# Side chains at the interface: a minibinder for Mytilus cysteamine dioxygenase

A tyrosine stood out on a surface loop of our target, cysteamine dioxygenase from Mytilus, offering a ring to pack against and a hydroxyl for hydrogen bonding. A minibinder of 67 residues met it with its strands, while a helix and a long loop covered the rest of the site.

The target sequence: MVSNIQKVAQTAYRLFSRICGNSDVLLSSQNVGLLTSMMNNIKDKDVNFDMSKISLESETPVSYIDIYEDPVMTMAIFIIRDGCKIPLHDHPGMYGFCKVIHGSARMKSFSDPQNFNGNPPENIASKIRPYLRHSIKPVVLEEESIISSEDNCCVVTPNHGSYHELIAVNGPVAFLDILAPSYDHSTGARICQYYEEIKGQTEQIKHLGKPLIWFTPISQPSDFWCDPEEYEGPSVVDALNEIVK

The starting binder: QSFFQYFNMVPMPPFKVDEEEEETDDRLTTLVTFKYKGYRYRRFFYFKKEEDSLELLEFKEIIEKLN

The predicted pose of the binder on its target:
């Protein structure tokens, strides 16, 4: 008997194995749609998630349940404590599928502006140390919404919604996340870069009718980290061994 | 490569780190401290400030067993 989460994992792994190691290959809209619809059906019970069993220390902002990880993909549950967030960060060349399974989050997502090649205004650039000014980048807001378990899976692609943050609202939030290909900090091929918005523009610049927002890279914020929790749901390792071997 | 790449994220989520800086006219020194599996790691990065970039001059890591 293959559980719902194991079917999601088998489908995702088949799709992403085909593109792993080839940054020029994208999933078809049909395949994105297939995985999205499967993720939409995932509930907390499908991954044996129970908020009452999460051991949160009073200072821990985020808990992390590792379901599966290899270079092809990462499957995990993130739990954000009430009043905490996963800060603004990127997904370089990656797909992300995010399904809320408990509570609610405010999500803001951003993209690189299409065909923009201008520099930041002086009053923005002057707020950043000179040797870091070349790293200032423009983005545009794609979406800001509150998402809950009643909502469909959110999707990040290499070309859309590559930057986001998630803030728990009205209590803690938990979401199932599939990222593919996985981050690769050991080689530096795909790192999770954190950002901060540079505020205080005196004049709002627009590009293709959208306001430009200016980001600077930052190190991992000191008030954000993850502590591990145990996965107690159906084994994804076992399910993938059934189709690979 | 970004100087942020030196955080260890091998199969783990982002763990807690502390970061300190010291800056002079031509240098930037950063200290990243974290605990992992009973050890304290201290990573020192010594940069030369260029007009529009940082050049890594030296990296040191000190690992101490916790009592």
């Amino acid at each position: 008997m293959v559980s719902n989460i194991q079917k999601v994992a088998q489908t995702a792994y088949r799709l992403f194995s085909r593109i792993c190691g080839n940054s020029d290959v994208l999933l078809s809209s049909q395949n994105v749609g297939l995985l999205t619809s499967m993720m939409n059906n995932i509930k907390d019970k499908d991954v044996n998630f129970d908020m009452s069993k999460i051991s949160l220390e009073s200072e821990t902002p985020v808990s992390y349940i590792d379901i599966y990880e290899d270079p092809v993909m990462t499957m995990a549950i993130f739990i954000i404590r009430d009043g905490c967030k996963i800060p603004l960060h990127d997904h370089p060349g990656m797909y992300g599928f995010c399904k809320v399974i408990h509570g609610s989050a405010r999500m803001k997502s951003f993209s690189d502006p299409q065909n923009f090649n201008g520099n930041p205004p002086e009053n923005i650039a002057s707020k950043i140390r000179p040797y870091l000014r070349h790293s200032i980048k423009p983005v545009v807001l794609e979406e800001e919404s509150i998402i809950s378990s009643e909502d469909n899976c959110c999707v990040v692609t290499p070309n859309h919604g590559s930057y986001h943050e998630l803030i728990a609202v009205n209590g803690p939030v938990a979401f199932l996340d599939i990222l593919a290909p996985s981050y690769d900090h050991s080689t530096g091929a795909r790192i999770c870069q954190y950002y901060e918005e540079i505020k205080g523009q005196t004049e709002q610049i627009k590009h293709l009718g959208k306001p430009l927002i200016w980001f600077t890279p930052i190190s991992q914020p000191s008030d954000f980290w993850c502590d591990p929790e145990e996965y107690e749901g159906p084994s994804v390792v076992d399910a993938l061994n059934e189709i690979v071997k | 490569q970004s100087f942020f790449q030196y955080f260890n994220m091998v199969p783990m989520p982002p763990f807690k780190v502390d970061e300190e800086e010291e800056e002079t006219d031509d240098r930037l020194t950063t200290l990243v401290t974290f605990k992992y599996k009973g050890y304290r790691y201290r990573r020192f990065f010594y940069f030369k400030k260029e007009e529009d970039s940082l050049e890594l001059l030296e990296f040191k890591e000190i690992i101490e067993k916790l009592n």

All structures here were predicted, and every verdict on binding was computed from their interfaces rather than measured. Each mutant was compared with the parent sequence, meaning the best design up to that point.

## P to I at position 14, K to V at position 16

We begin in the binder's long loop. P14 lay against target F224 and C226, with a hydrogen bond between its backbone and that of C226, while K16 rested on target W225. Changing them to I and V was predicted to destabilize the complex.

V16 still reached W225, but I14 only grazed its neighbours and lacked the backbone bond. A branched side chain may have fitted poorly there, although neither change was tested alone.

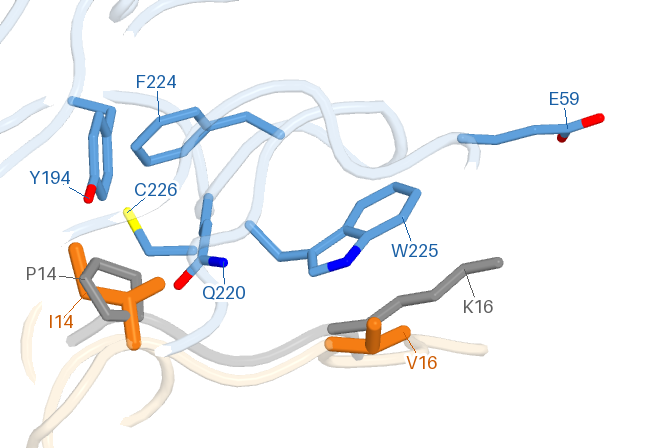
P to I at position 14 and K to V at position 16, with old side chains gray, new ones orange, and target residues including F224, W225 and C226 blue. Each close-up shows one of several predicted models, with close polar atoms joined by dashes; only those that persist from model to model count as bonds in the text.

## P to A at position 14, E to D at position 19

This mutant put alanine in place of the same proline and shortened binder E19, which hydrogen-bonded to target S219. The pair was predicted to be tolerated. A14 kept the F224 contact and the backbone bond to C226, and D19 still bonded to S219. The proline ring thus seemed dispensable while the backbone pairing survived. With no gain, the parent sequence stood.

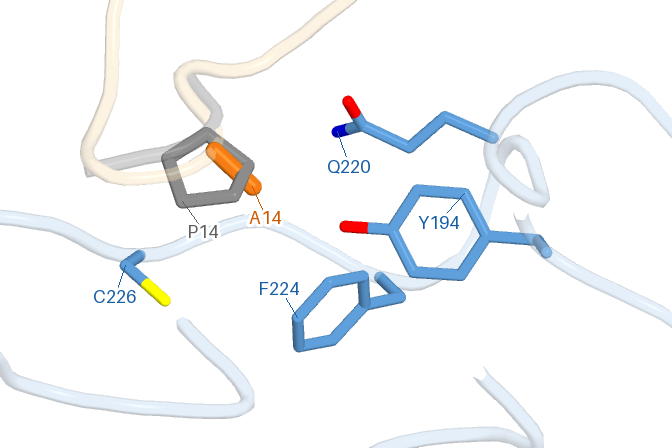
P to A at position 14, beside target F224 and C226.

## S to T at position 53

Binder S53, in another loop, only brushed target Y131 and H134. Threonine was expected to leave affinity about where it was. It touched the same residues just as lightly, so its extra methyl group apparently found little to do.

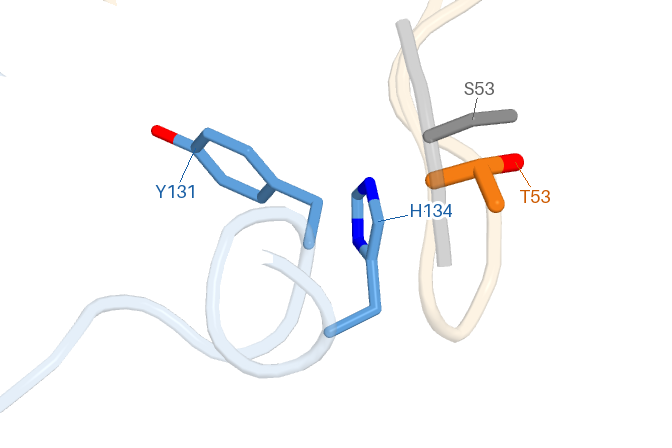
S to T at position 53, near target Y131 and H134.

## Q to K at position 5, M to Q at position 9

On the binder's helix, Q5 leaned on target I191, and just beyond it M9 skimmed target H185. Lysine and glutamine together brought a predicted loss. The mutant could not be placed reliably on the target, so no contacts told us whether the added charge or the lost hydrophobic side chain mattered more.

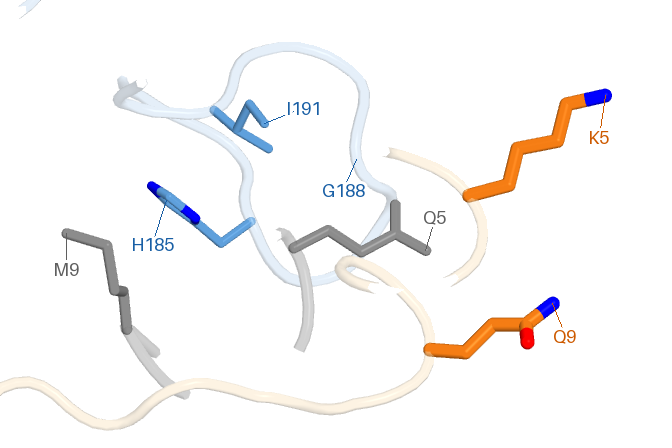
Q to K at position 5 and M to Q at position 9, laid onto the parent's pose near target H185, G188 and I191.

## K to E at position 49

Here we return to that tyrosine, target Y131, against which K49 lay from a binder strand. Reversing the charge with glutamate was predicted to be severely damaging, and no dependable binding pose emerged. Lysine can lay a long hydrocarbon stem along an aromatic ring, and a shorter, negatively charged side chain was plausibly a poor substitute.

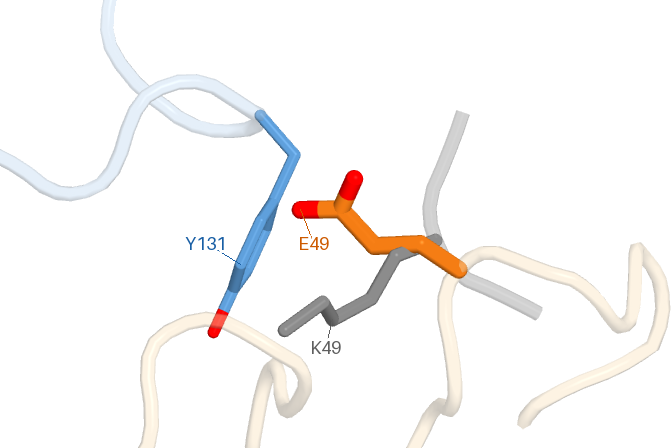
K to E at position 49, overlaid on the parent's pose beside target Y131.

## M to E at position 9, L to Y at position 28

Binder M9, at the edge of target H185, became glutamate, and L28, a strand residue touching target Y131, became tyrosine. The combination was expected to reduce affinity sharply. The binder's placement became uncertain, leaving an unwelcome charge and crowding near Y131 as possible causes that could not be separated.

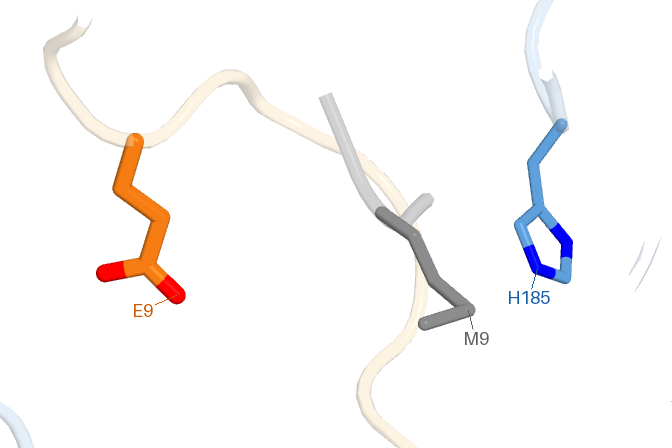
M to E at position 9, superimposed on the parent's pose near target H185.

## K to L at position 49, D to H at position 52

Now leucine replaced the lysine beside target Y131, and histidine replaced binder D52, which made a backbone hydrogen bond to target H134. There was neither a predicted gain nor a predicted loss.

L49 still lay on Y131, suggesting that this position could manage with packing and no positive charge. H52 lost the bond and merely grazed target P130 and Y131. Elsewhere, binder E21 gave up its salt bridge to target R129, and binder E23 its packing against Y131. The starting binder remained the parent sequence.

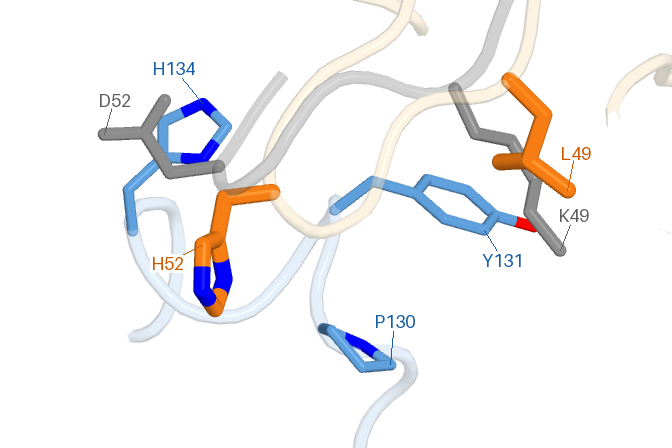
K to L at position 49 and D to H at position 52, with target P130, Y131 and H134.

## M to Y at position 12

Back in the long loop, binder M12 had no consistent contact with the target. Tyrosine in its place was predicted to stabilize the complex. The new ring settled against target Y183 and H185, probably because a flat, rigid side chain matched those aromatic neighbours better than a flexible one. This mutant became the parent sequence.

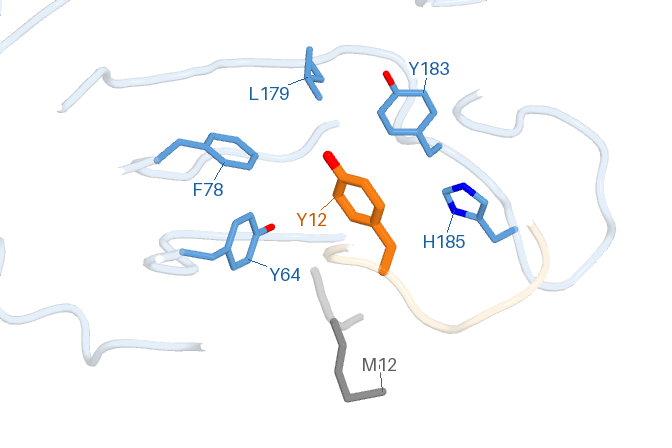
M to Y at position 12, among target Y64, F78, L179, Y183 and H185.

## F to W at position 4, F to V at position 15

Binder F4 sat on the helix against target L132, P217 and I218, while F15 in the loop made a backbone hydrogen bond to target Q220. Tryptophan at the first and valine at the second produced a large predicted gain, and both were carried forward.

Each kept its predecessor's partners, and the new contacts appeared elsewhere. Binder N8 gained hydrogen bonds to target H185 and the backbone of Q220, and binder M9 reached target I191. The helix and loop may have seated themselves better, though this mutant alone could not say which change was responsible.

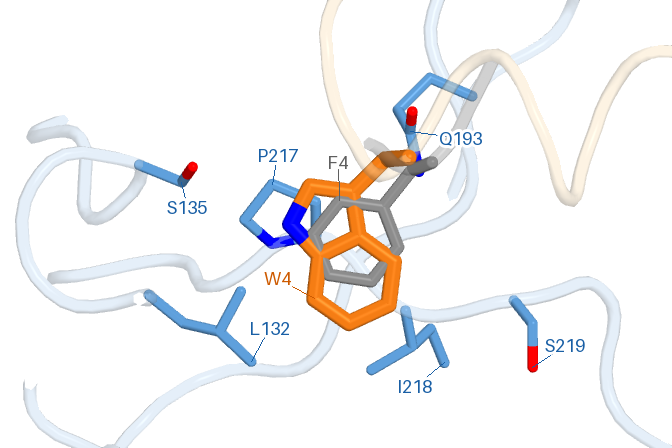
F to W at position 4, with target L132, Q193, P217 and I218.

## S to F at position 53

Binder S53, still on the fringe of target Y131 and H134, was changed to phenylalanine. The ring was predicted to be tolerated, without benefit, and was not kept. It engaged those residues no more closely than serine had. Farther away, binder N8 lost its bond to target Q220, and binder Y12 lost a contact with target C192.

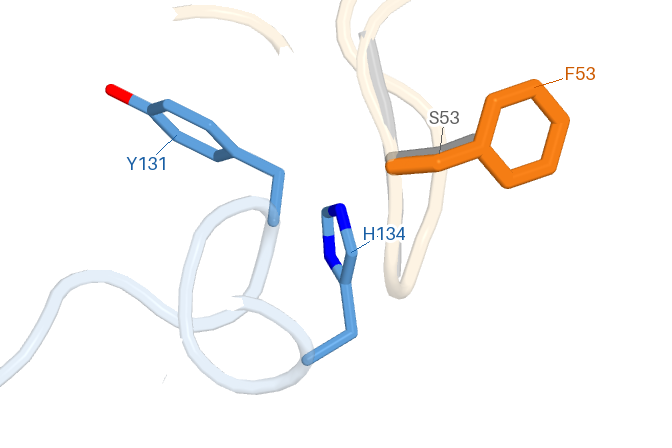
S to F at position 53, next to target Y131 and H134.

## W to F at position 4

What happened when binder W4, lying on target L132, P217 and I218, went back to phenylalanine with V15 still present? Predicted affinity hardly moved. The smaller ring covered the same residues, which pointed to valine at position 15 as the main source of the earlier gain, perhaps through the shape of the loop. The parent sequence retained W4.

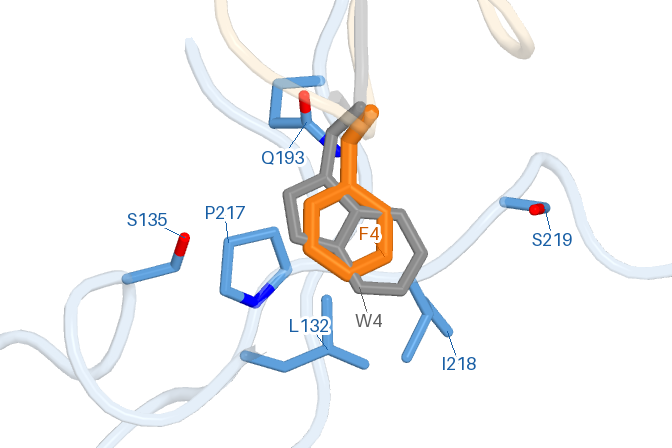
W to F at position 4, against target L132, P217 and I218.

## K to F at position 16

Binder K16 ran alongside target W225, and this mutant substituted phenylalanine. The change was predicted neither to stabilize nor to destabilize the complex. F16 also rested on W225, so lysine's hydrocarbon stem probably supplied the useful packing already. Lysine stayed.

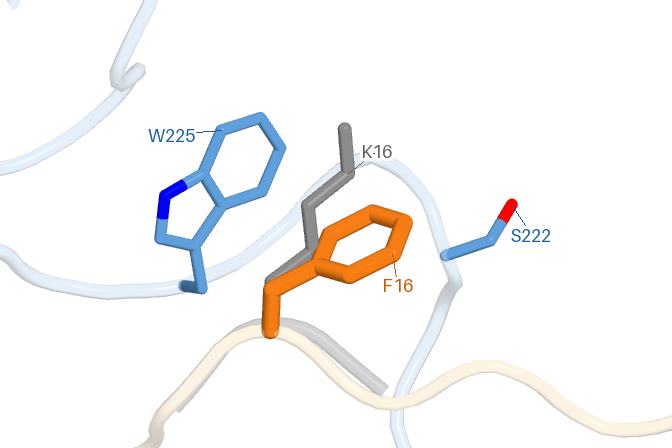
K to F at position 16, near target S222 and W225.

## N to S at position 8, D to Y at position 52

Binder N8 hydrogen-bonded to target H185, Q193 and Q220, and D52 had its backbone bond to target H134. Replacing them with serine and tyrosine was predicted to destabilize the complex greatly. There was no trustworthy pose to inspect. Serine may have been too short to reproduce the amide's bonds, but the tyrosine could also have contributed.

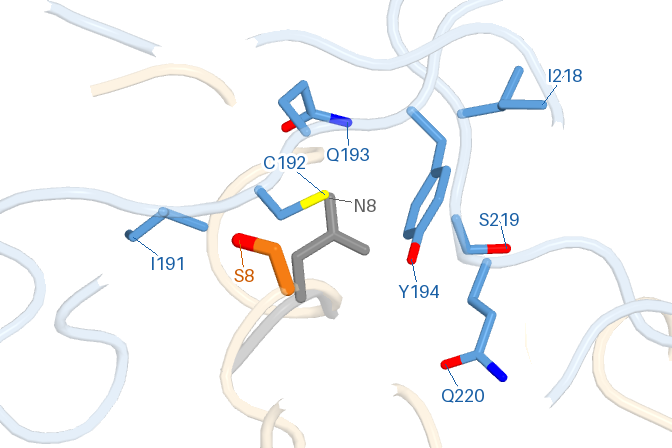
N to S at position 8, with target Q193, I218, S219 and Q220.

## F to Y at position 3, E to V at position 19

Binder F3 touched target L132 from the helix, and E19 hydrogen-bonded to target S219 from a strand. Tyrosine and valine together were predicted to be advantageous, and both entered the parent sequence.

Y3 stayed on L132, while V19 exchanged the hydrogen bond for packing against S219. Contacts from binder Q5 to target I191 and from binder Y12 to target C192 dropped away. Valine suits a strand and is easier to bury than glutamate, which may have helped, but the credit belonged to the pair.

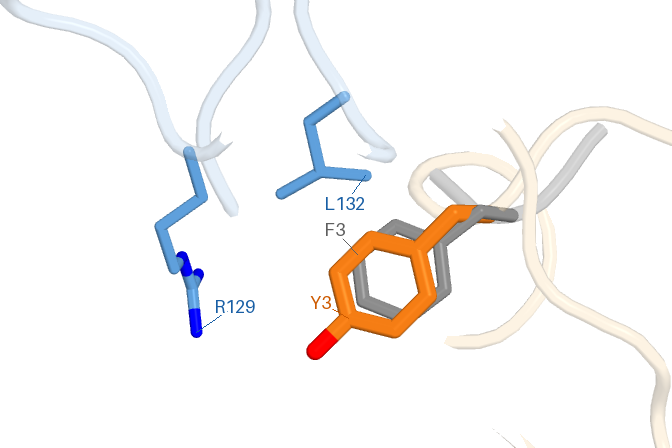
F to Y at position 3, beside target R129 and L132.

## W to F at position 4, alongside Y3

With tyrosine now next door, binder W4 still contacted target L132, P217 and I218. Phenylalanine was again predicted to be tolerated. It held the same partners, and binder Y12 regained target C192. Either aromatic ring seemed adequate for this hydrophobic patch, and W4 remained.

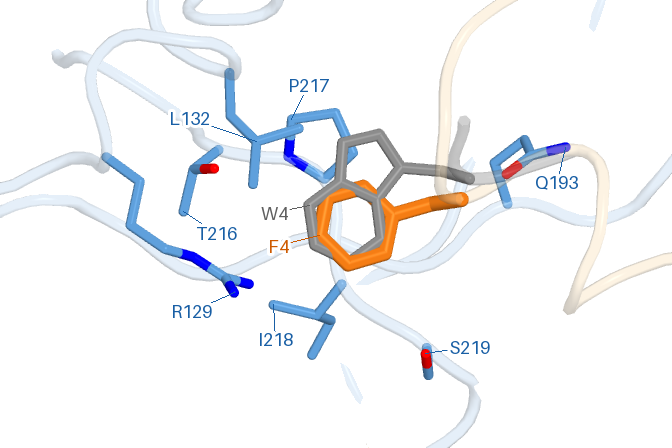
W to F at position 4, with target L132, T216, P217 and I218.

## Y to P at position 12

Proline next replaced binder Y12, whose ring lay against target Y183 and H185. This change was expected to reduce affinity, and the tyrosine was retained.

P12 made only glancing contact with target E69 and H185. Nearby, binder N8, M9 and V10 lost their respective contacts with target Q220, G188 and H185. New ones from binder Q5 to target I191 and from N8 to target C192 apparently did not compensate. Losing the ring, and perhaps constraining the backbone, was the likely cost.

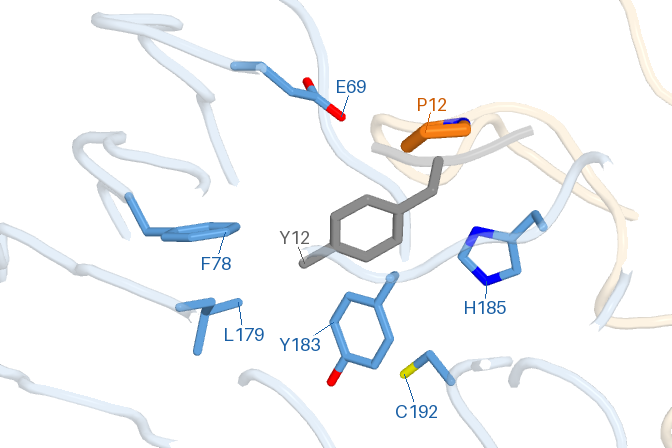
Y to P at position 12, among target E69, Y183, H185 and C192.

## F to I at position 7

On the helix, binder F7 scarcely reached target S219. Isoleucine there was expected to enhance affinity, and it joined the parent sequence.

I7 was just as peripheral, so its own contacts did not explain the result. Binder Q5, however, gained a hydrogen bond to the backbone of target G188 and packing on I191, and binder N8 closed against S219. Meanwhile N8 lost its bond to target H185, and binder M9 left I191. Removing the bulky ring may have let the helix settle differently.

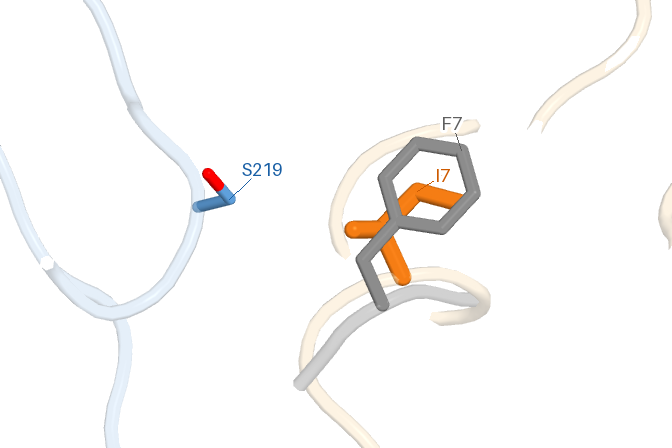
F to I at position 7, near target S219.

## Q to S at position 5, D to W at position 52

Binder Q5, now engaging target G188 and I191, became serine, and D52, bonded to target H134, became tryptophan. The pair brought no clear predicted gain or loss and was not adopted. S5 only skimmed target I191 and Q193, while W52 lay against target P130 and R133 and binder M9 returned to I191. The new packing may have offset the lost bonds.

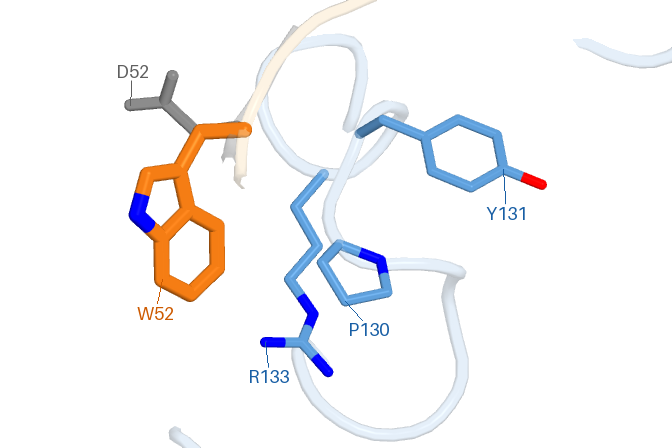
D to W at position 52, with target P130, Y131 and R133.

## The resulting design and what the target wanted

The best design overall was the mutant that introduced I7. It carried F to Y at position 3, F to W at position 4, F to I at position 7, M to Y at position 12, F to V at position 15 and E to V at position 19. Its interface was modelled with confidence, and its predicted gain over the start was large.

The final sequence: QSYWQYINMVPYPPVKVDVEEEETDDRLTTLVTFKYKGYRYRRFFYFKKEEDSLELLEFKEIIEKLN

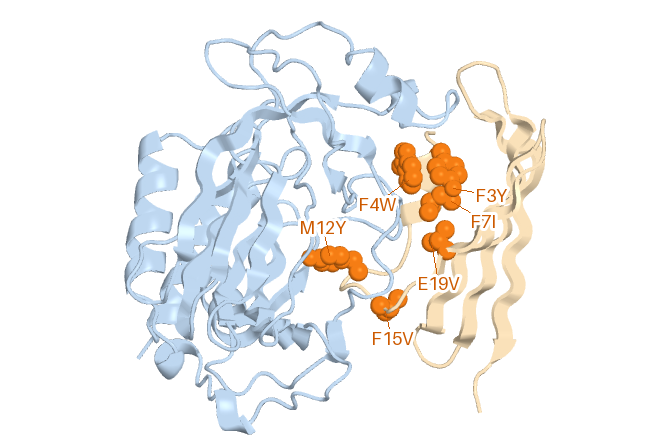
The whole final complex, with the target pale blue, the binder pale orange, and side chains that differ from the start as orange spheres.

On the binder's helix, the predictions favored an aromatic ring at position 4, either F or W, against target L132, P217 and I218, and isoleucine over phenylalanine at position 7. The best design also used the amides of Q5 and N8 near target G188 and Q193.

In the long loop, they favored tyrosine at position 12 against target Y183 and H185, a compact residue at 14 that preserved backbone pairing with target C226, and valine at 15. Position 16 accepted lysine or phenylalanine on target W225. Valine at 19 was favored jointly with tyrosine at 3.

Around target Y131, the favored arrangement had lysine or leucine at binder position 49, with binder E21 and E23 facing target R129, while enlarging position 53 added nothing. The predictions argued against glutamate at 49 and proline at 12. They also disfavored I14 with V16, K5 with Q9, E9 with Y28, and S8 with Y52, though those warnings applied only to the pairs.